Substitutions in a nanobody against a PPM-type phosphatase domain-containing protein

Target sequence: MFINKIGMEHLETGMNCQDYGYPEAYCPIVCDGCSQGKHSEVGAKLYCYLVGNCHMTREKAFVKMLNLFGDSPKTLKDYLGFTILELMTTADDFIVHYCGDGYIILEDNEGNVTFEELSDGEFPKYYIYNYIDGEYLSHYKDGVSFSQKSYPTSKYKKVGIASDGLRYILQADEELKQEFINCLKSGNELKTKLFINRNHKIFKDDVTIVF

Starting nanobody sequence: EVQLLESGGGLVQPGGSLRLSCAASGFNLKFNSMSWVRQAPGKGPEWVSGIDAKNGKTYYADSVQGRFTISRDNSKNTLYLQMNSLRAEDTAVYYCARAYYDEDSDYPDRFEVYSRGQGTLVTVSS

Computed backbone of the complex, before any changes:
């Protein structure tokens, strides 16, 4: 299931959706763009193409993007200020590599759905800070690296990743949250999109889900 | 703004030595793989040496192996190239560069330069 929906705040102001998702079953990716960046979804799309389709390492992909966008800190913030969540499935584990915040969606073998919040510090954490000086670089004296969480396939039948905009439905009343969980469990992408549209006032920020 | 400023070039006799320096600003050398690239008059660019950001591992072109030493001082954000036993064929403009080094790649794109300075001229002549 793939969801990429513009948040109400961006819709009301005429701004772009700054999230992007790469729903490829082999290596799903979710990116959440900097609110101050104007084109972070463009950079995220290119990152996903280079890593997902071209099988580049993260380092090689960022080098290619730096060649395209140049060394200007303003341009790099506009295009390359995004968080990254990556899901890899092996025979034994679901492995999430992440740089920044977001959510992991967990469905156990009994069909119970839970959400795990990924928090990677108090300040924005963008991989681009390894290549240019940034506003928050003083908090990352050892550079910016990916964190990892693993979930055994013996305990979980399905694992998904989502951008931080998921927080708003998770903070809603329990009946509405459970209706959303039922949409996710159904695997019905259209049903889930319709639920989000009917409840657009809840979804204040952009939301991207690969489940 | 990212800047790389090379210095230490000059005229030297065959068998002599020079030390090139590169002052980096706008990024942290500690997190960036670095290279020296040279361009002889009328020729294309030639990769000379590189240093990996994470582990400090050094790499050299066959033409300079055993004669040149790349190093860095992360506290000064400065890259160095010590050049010994210089030969006439080492005459070139030397550029400090940020470059991706794919140690698993054989050819053609083992190195990709994405930042470089203005260069410093080294002339090896009797």

The site on the target, a PPM-type phosphatase domain-containing protein, has two parts. One runs from Thr57 to Pro73 and includes a helix bearing Val63 and Leu66, followed by a loop bearing Asp71. The other, from Tyr129 to Gly143, mixes helical turns with loops and includes the acidic Asp133 and Asp142. The nanobody meets the first mainly through its CDR3 loop and the second mainly through CDR1. Numbering is sequential along each chain and follows no antibody scheme. All structures and binding outcomes described here are computed predictions, not measurements.

What happens when the starting nanobody takes F31L in CDR1 and N55D in CDR2? It becomes a better predicted binder. The binder's Phe31 lay against target Asn130, Asp142 and Gly143, and the smaller leucine keeps the latter two. Position 55 has no stable contact before or after. Elsewhere, binder Asn28 gains a hydrogen bond to the backbone of target Lys141 and binder Tyr100 gains one to Thr57, while binder Glu112 gives up its packing against Lys64 and its hydrogen bond to Asn67. Leucine may let CDR1 settle more comfortably, though this trial cannot separate the substitutions. Both enter the working design, the best so far and the basis for the next comparison.

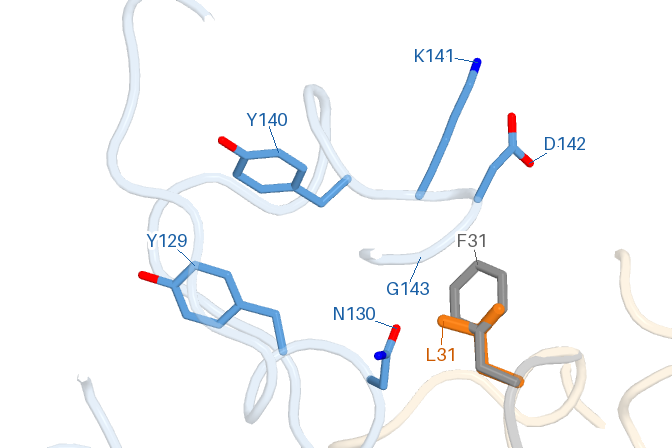
F31L near target Asn130, Asp142 and Gly143, with the old side chain in gray, the new one in orange and target residues in blue. In every panel, a dashed line is a polar contact in that particular model; the text goes by what most predictions agree on, which may be fewer bonds.

How does the working design respond to F27H in CDR1 with Y114F and S115D in CDR3? The modelled interface deteriorates sharply, and none is kept. Binder Tyr114 rested on target Val63 and Leu66, whereas phenylalanine reaches only Val63. Binder Ser115 grazed target Asp71, but aspartate has no lasting contact, and the binder's framework residue Val2 also leaves Asp71. Position 27 only brushes the target either way. Repulsion between the new aspartate and Asp71 is a plausible cause, but the other substitutions may share the blame.

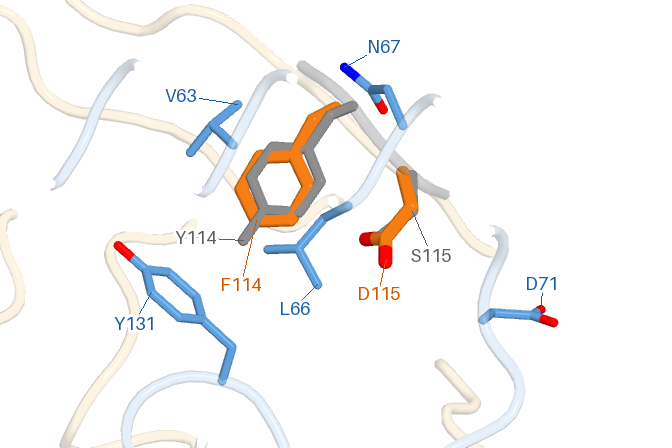
Y114F and S115D beside target Val63, Leu66 and Asp71.

What does N32L in CDR1 do on its own? The result is superior by the score, and Leu32 joins the working design. Binder Asn32 made a hydrogen bond to the backbone of target Asn130, which leucine trades for packing against target Tyr131. A hydrogen bond at an interface must pay for the bonds to water it replaces, so covering part of an aromatic residue with a nonpolar side chain may be worth more here.

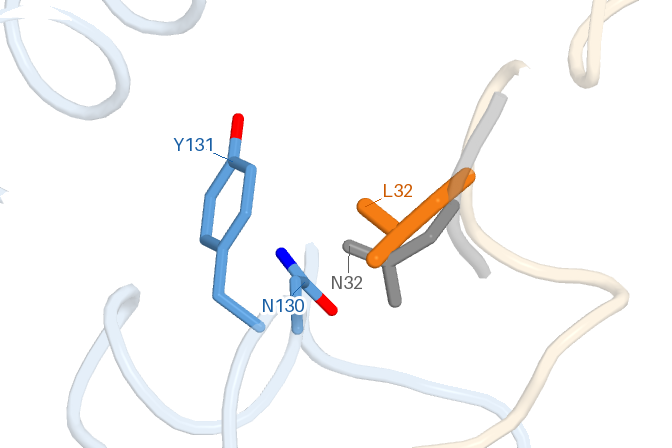
N32L beside target Asn130 and Tyr131.

What follows from L32S at the same position? This variant is a poorer predicted binder, so leucine stays. The packing against target Tyr131 disappears, and serine finds no consistent partner in its place. With both asparagine and serine behind leucine, the position appears to favor a nonpolar side chain long enough to reach the tyrosine.

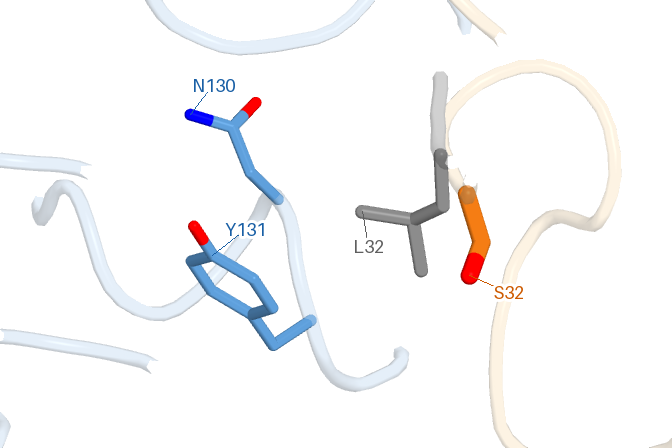
L32S with target Asn130 and Tyr131.

How does L31F, which restores the starting residue in CDR1, compare? It is inferior by the score and is dropped. Like leucine, phenylalanine lies against target Asp142 and Gly143, and it also touches Lys141, but binder Asn28 loses its hydrogen bond to the Lys141 backbone. That bond appeared when leucine first came in, which suggests that the larger ring interferes with it. This single substitution supports a benefit from Leu31 itself.

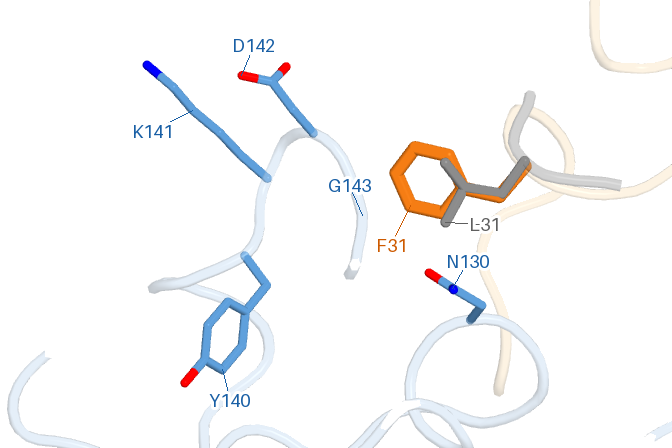
L31F next to target Lys141, Asp142 and Gly143.

What is the effect of G26K and F27K in CDR1 together with Y100E in CDR3? The variant is expected to be a much weaker binder and is set aside. It cannot be placed reliably on the target, so only the old contacts can be read. Binder Gly26 shared a backbone hydrogen bond with target Asp133, Phe27 lightly touched the same region, and Tyr100 bonded to target Thr57 while lying along Glu59, Lys60 and Val63. Glutamate would remove that ring and bring a negative charge near Glu59, although no one substitution can be singled out.

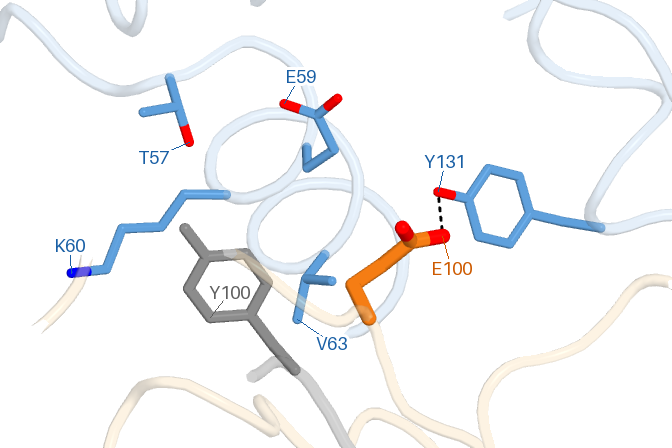
Y100E among target Thr57, Glu59, Lys60 and Val63.

What comes of N28R in CDR1 with R98K and Y107S in CDR3? The modelled interface improves, and all three pass into the working design. Where binder Asn28 bonded only to the backbone of target Lys141, arginine hydrogen-bonds to the backbones of Tyr129, Tyr140 and Lys141, forms a salt bridge with Asp133 and leans on Leu137. Its long, positively charged side chain is well suited to backbone oxygens gathered near an acid.

Binder Lys98 keeps its predecessor's salt bridge to target Asp71 and hydrogen bond to the Tyr131 backbone, and adds packing against Asp71. Position 107 has no stable contact in either form. Binder Val2 and Leu31 now also reach target Ile132 and Asn130, respectively, and binder Ser115 gains a hydrogen bond to Asp71. Arg28 shows the richest change, but its share of the gain is not isolated.

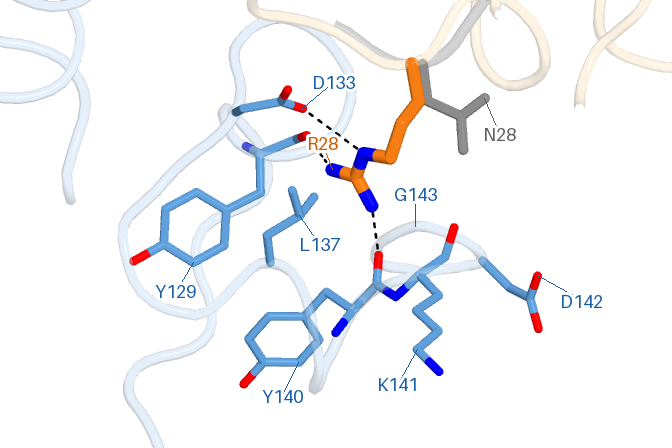
N28R among target Tyr129, Asp133, Leu137, Tyr140 and Lys141.

How does the design fare with L32S in CDR1 and K98R in CDR3? It is far inferior by the score, and neither is adopted. Serine again loses the packing against target Tyr131. Arginine at 98 holds the hydrogen bond to the Tyr131 backbone but loses the salt bridge and packing with Asp71. Binder Val2, Leu31 and Ser115 also shed packing, though Arg28 gains some against target Lys141. The drop exceeds that of L32S alone, hinting that lysine suits position 98 in this setting, but the two trials begin from different designs.

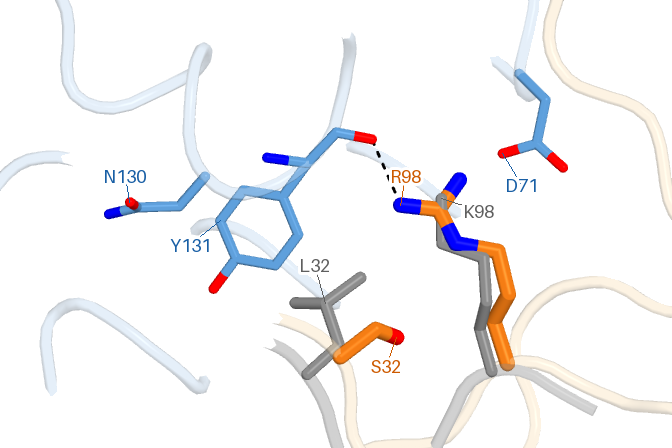
K98R and L32S with target Asp71, Asn130 and Tyr131.

What if CDR3 takes Y100G and E112D? A weaker binder is predicted, and the working design stands. Glycine leaves only a glancing contact with target Val63, where binder Tyr100 had bonded to Thr57 and covered the helix. Position 112 is marginal with either acid. Binder Val2 loses its contacts with target Asp71 and Ile132, and binder Lys98 its bond to the Tyr131 backbone, so removing the ring may loosen the wider interface too.

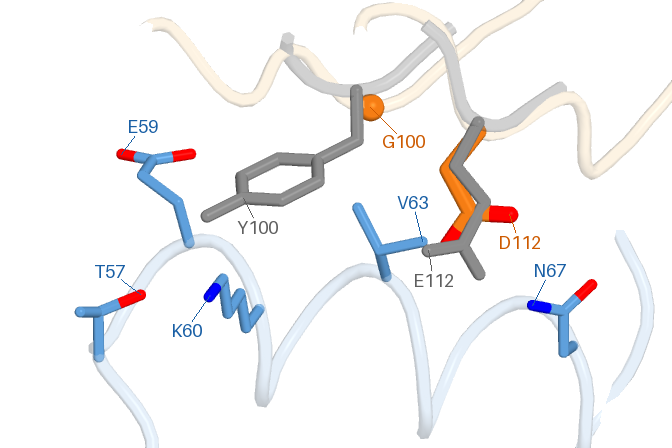
Y100G and E112D near target Thr57, Lys60, Val63 and Asn67.

Where does Y100Q alone leave the design? It is a poorer predicted binder, so tyrosine remains. Glutamine still lies along target Glu59, Lys60 and Val63, but hydrogen-bonds to the Glu59 backbone instead of Thr57. Binder Lys98 loses its bond to the Tyr131 backbone, and binder Tyr114 and Ser115 lose packing against Leu66 and Asp71, respectively. A flexible amide seems to support the rest of CDR3 less well than the tyrosine ring.

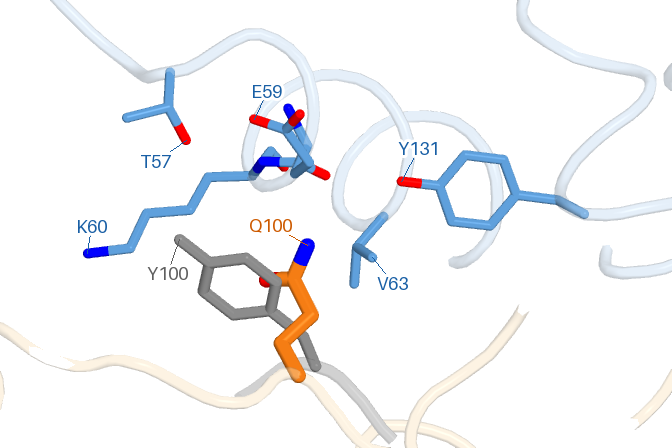
Y100Q alongside target Thr57, Glu59, Lys60 and Val63.

And what does Y100W do? The modelled interface deteriorates greatly, and tryptophan is rejected. It covers the same target helix residues but makes no hydrogen bond to Thr57, and binder Leu31 slips from target Asn130. These changes hardly explain so large a drop, though the bulkier ring may fit awkwardly. Taken together, the variants at 100 suggest a preference for tyrosine's particular shape and hydroxyl group.

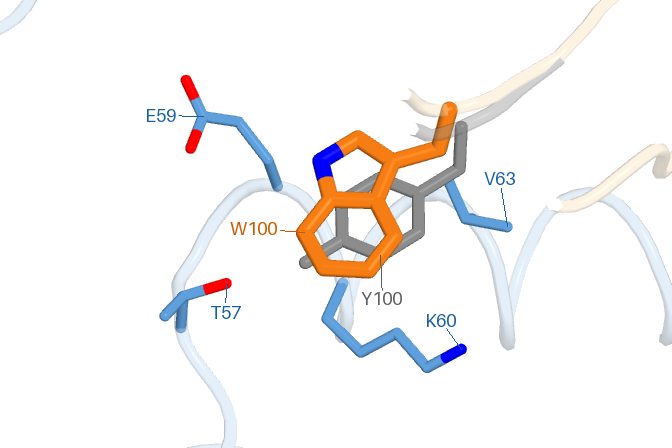
Y100W alongside target Thr57, Glu59, Lys60 and Val63.

What results from R28K in CDR1 with Y114N and S115I in CDR3? This is a far poorer predicted binder and is not carried forward. Its position on the target is too uncertain to describe new contacts. The substitutions replace the arginine that ties CDR1 to target Asp133 and the nearby backbone, the ring that covers Val63 and Leu66, and the hydroxyl that bonds to Asp71. Disturbing both parts of the site at once may account for the loss.

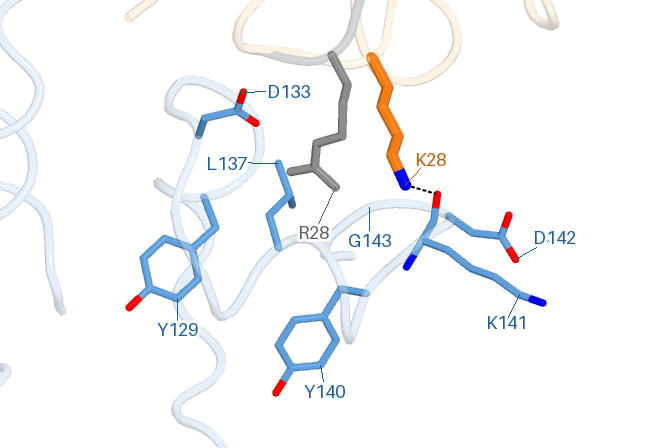
R28K near target Tyr129, Asp133, Tyr140 and Lys141.

How do the CDR1 substitutions F27W and R28H turn out? By the score the pair is much inferior, and it is discarded. The backbone of binder Phe27 hydrogen-bonded to target Asp133, whereas tryptophan merely skims Leu137. Histidine at 28 bonds to the Leu137 backbone and touches Leu137 and Lys141, but lacks arginine's salt bridge and original backbone bonds. Binder Val2 and Leu31 lose packing as well. Histidine is shorter and mostly uncharged, which probably makes it a poor stand-in, though the tryptophan may also contribute.

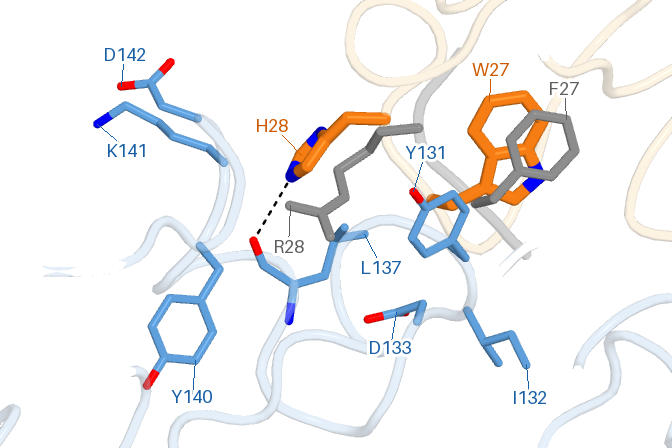
R28H and F27W with target Asp133, Leu137 and Lys141.

What happens with R28Y and L31K in CDR1 plus Y114V in CDR3? Much weaker binding is expected, and the working design is unchanged. No dependable arrangement of the complex emerges, so the explanation rests on chemistry. Tyrosine cannot replace the salt bridge from binder Arg28 to target Asp133, lysine puts a charge where Leu31 nestled against Asn130, Asp142 and Gly143, and valine may be too short to span Val63 and Leu66.

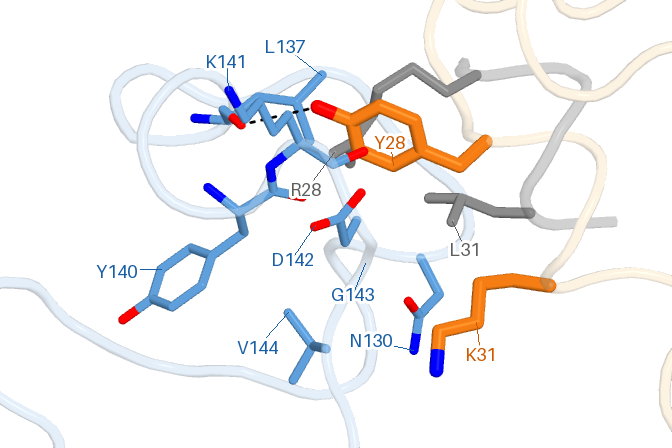
R28Y and L31K near target Asn130, Leu137, Asp142 and Gly143.

What do F27I and R28K in CDR1 do together? The modelled interface deteriorates severely, and neither is retained. Position 27 loses its backbone hydrogen bond to target Asp133 and keeps only faint contacts. Lysine at 28 still touches target Leu137 but makes neither the salt bridge nor the backbone bonds, and binder Val2, Leu31 and Lys98 each lose some packing. Positive charge alone seems insufficient at 28, perhaps because arginine's flat, branched tip spreads hydrogen bond donors more widely. The accompanying F27I leaves that an inference.

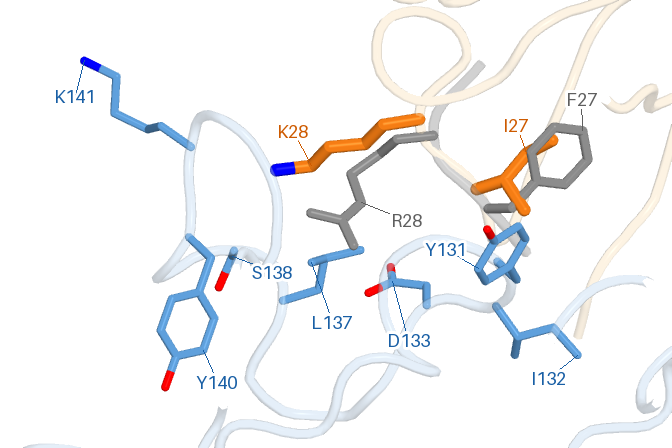
R28K and F27I beside target Asp133, Leu137, Tyr140 and Lys141.

How does K30H in CDR1 affect the design? Predicted binding is about the same, and the working design keeps lysine. Histidine preserves the hydrogen bond to the backbone of target Lys141 but drops the salt bridge with Asp142. That bridge apparently adds little, as is common when water competes for a charged pair.

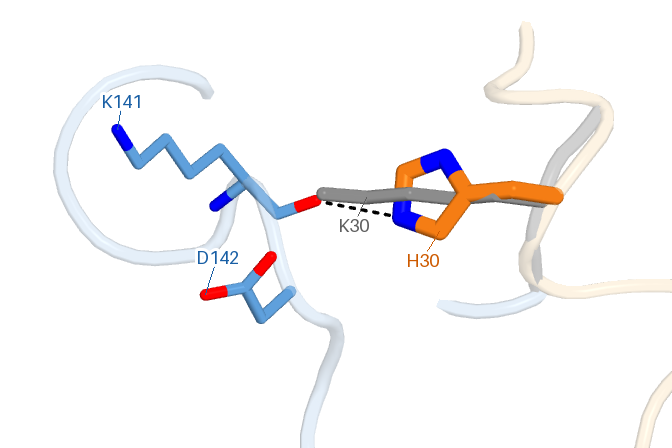
K30H next to target Lys141 and Asp142.

What is the outcome of G26W and L31R in CDR1 with Y114V in CDR3? The variant is far inferior by the score and is left behind. The prediction settles on no trustworthy placement. Tryptophan may crowd the spot where binder Gly26 meets the backbone of target Asp133, arginine replaces the compact Leu31 beside Asp142 and Gly143, and valine removes the ring over Val63 and Leu66. Their separate effects are unknown.

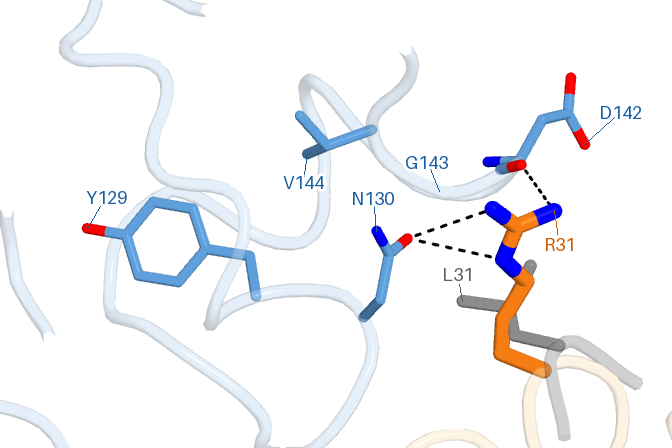
L31R among target Asn130, Asp142 and Gly143.

How does L32I in CDR1 combine with Y100A and Y114D in CDR3? Together they give a much poorer predicted binder, and none is kept. The modelled complex is again too uncertain to read. Alanine and aspartate remove the binder's tyrosines from the target helix around Val63, and aspartate would bring a charge to a nonpolar patch. This seems more disruptive than reshaping the side chain beside target Tyr131, but isoleucine is not tested alone.

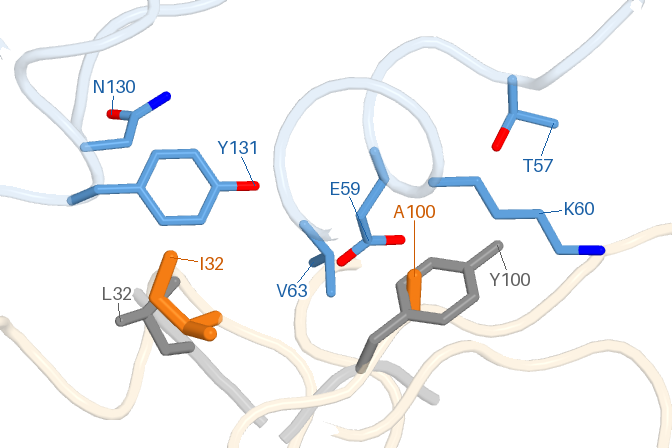
Y100A and L32I with target Thr57, Val63, Asn130 and Tyr131.

The best design overall is the one formed in the seventh trial, carrying N28R, F31L, N32L, N55D, R98K and Y107S. It is a far better predicted binder than the starting nanobody, and its interface is modelled with confidence.

Final sequence: EVQLLESGGGLVQPGGSLRLSCAASGFRLKLLSMSWVRQAPGKGPEWVSGIDAKDGKTYYADSVQGRFTISRDNSKNTLYLQMNSLRAEDTAVYYCAKAYYDEDSDSPDRFEVYSRGQGTLVTVSS

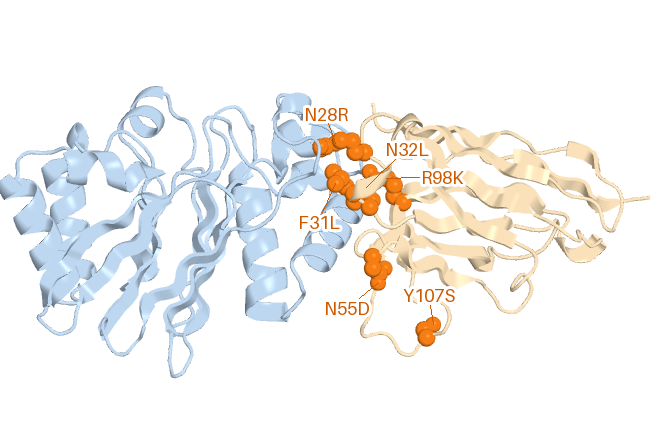
The whole final complex, with the target in pale blue, the binder in pale orange and side chains that differ from the start as orange spheres.

In the binder's CDR1, the predictions favor arginine at 28 to engage target Asp133 and the backbones of Tyr129, Tyr140 and Lys141. They favor leucine over phenylalanine at 31, against target Asp142 and Gly143, and leucine over small polar residues at 32, against Tyr131. Binder Gly26 and Phe27 hold Asp133 through their backbones, while position 30 accepts lysine or histidine.

In CDR3, the predictions favor tyrosine at 100 to lie along the target helix and bond to Thr57, and they are consistent with keeping Tyr114 over target Val63 and Leu66. Target Asp71 is met by the binder's positive Lys98 and small polar Ser115, with framework Val2 alongside. Positions 55 and 107 show no direct role. The clearest things to avoid are phenylalanine at 31, serine at 32, and glutamine or tryptophan at 100. On the less direct evidence of combined substitutions, the predictions also disfavor replacing Arg28 or Phe27, enlarging Gly26, charging position 31, shrinking Tyr100 or Tyr114, and placing an acid near target Asp71.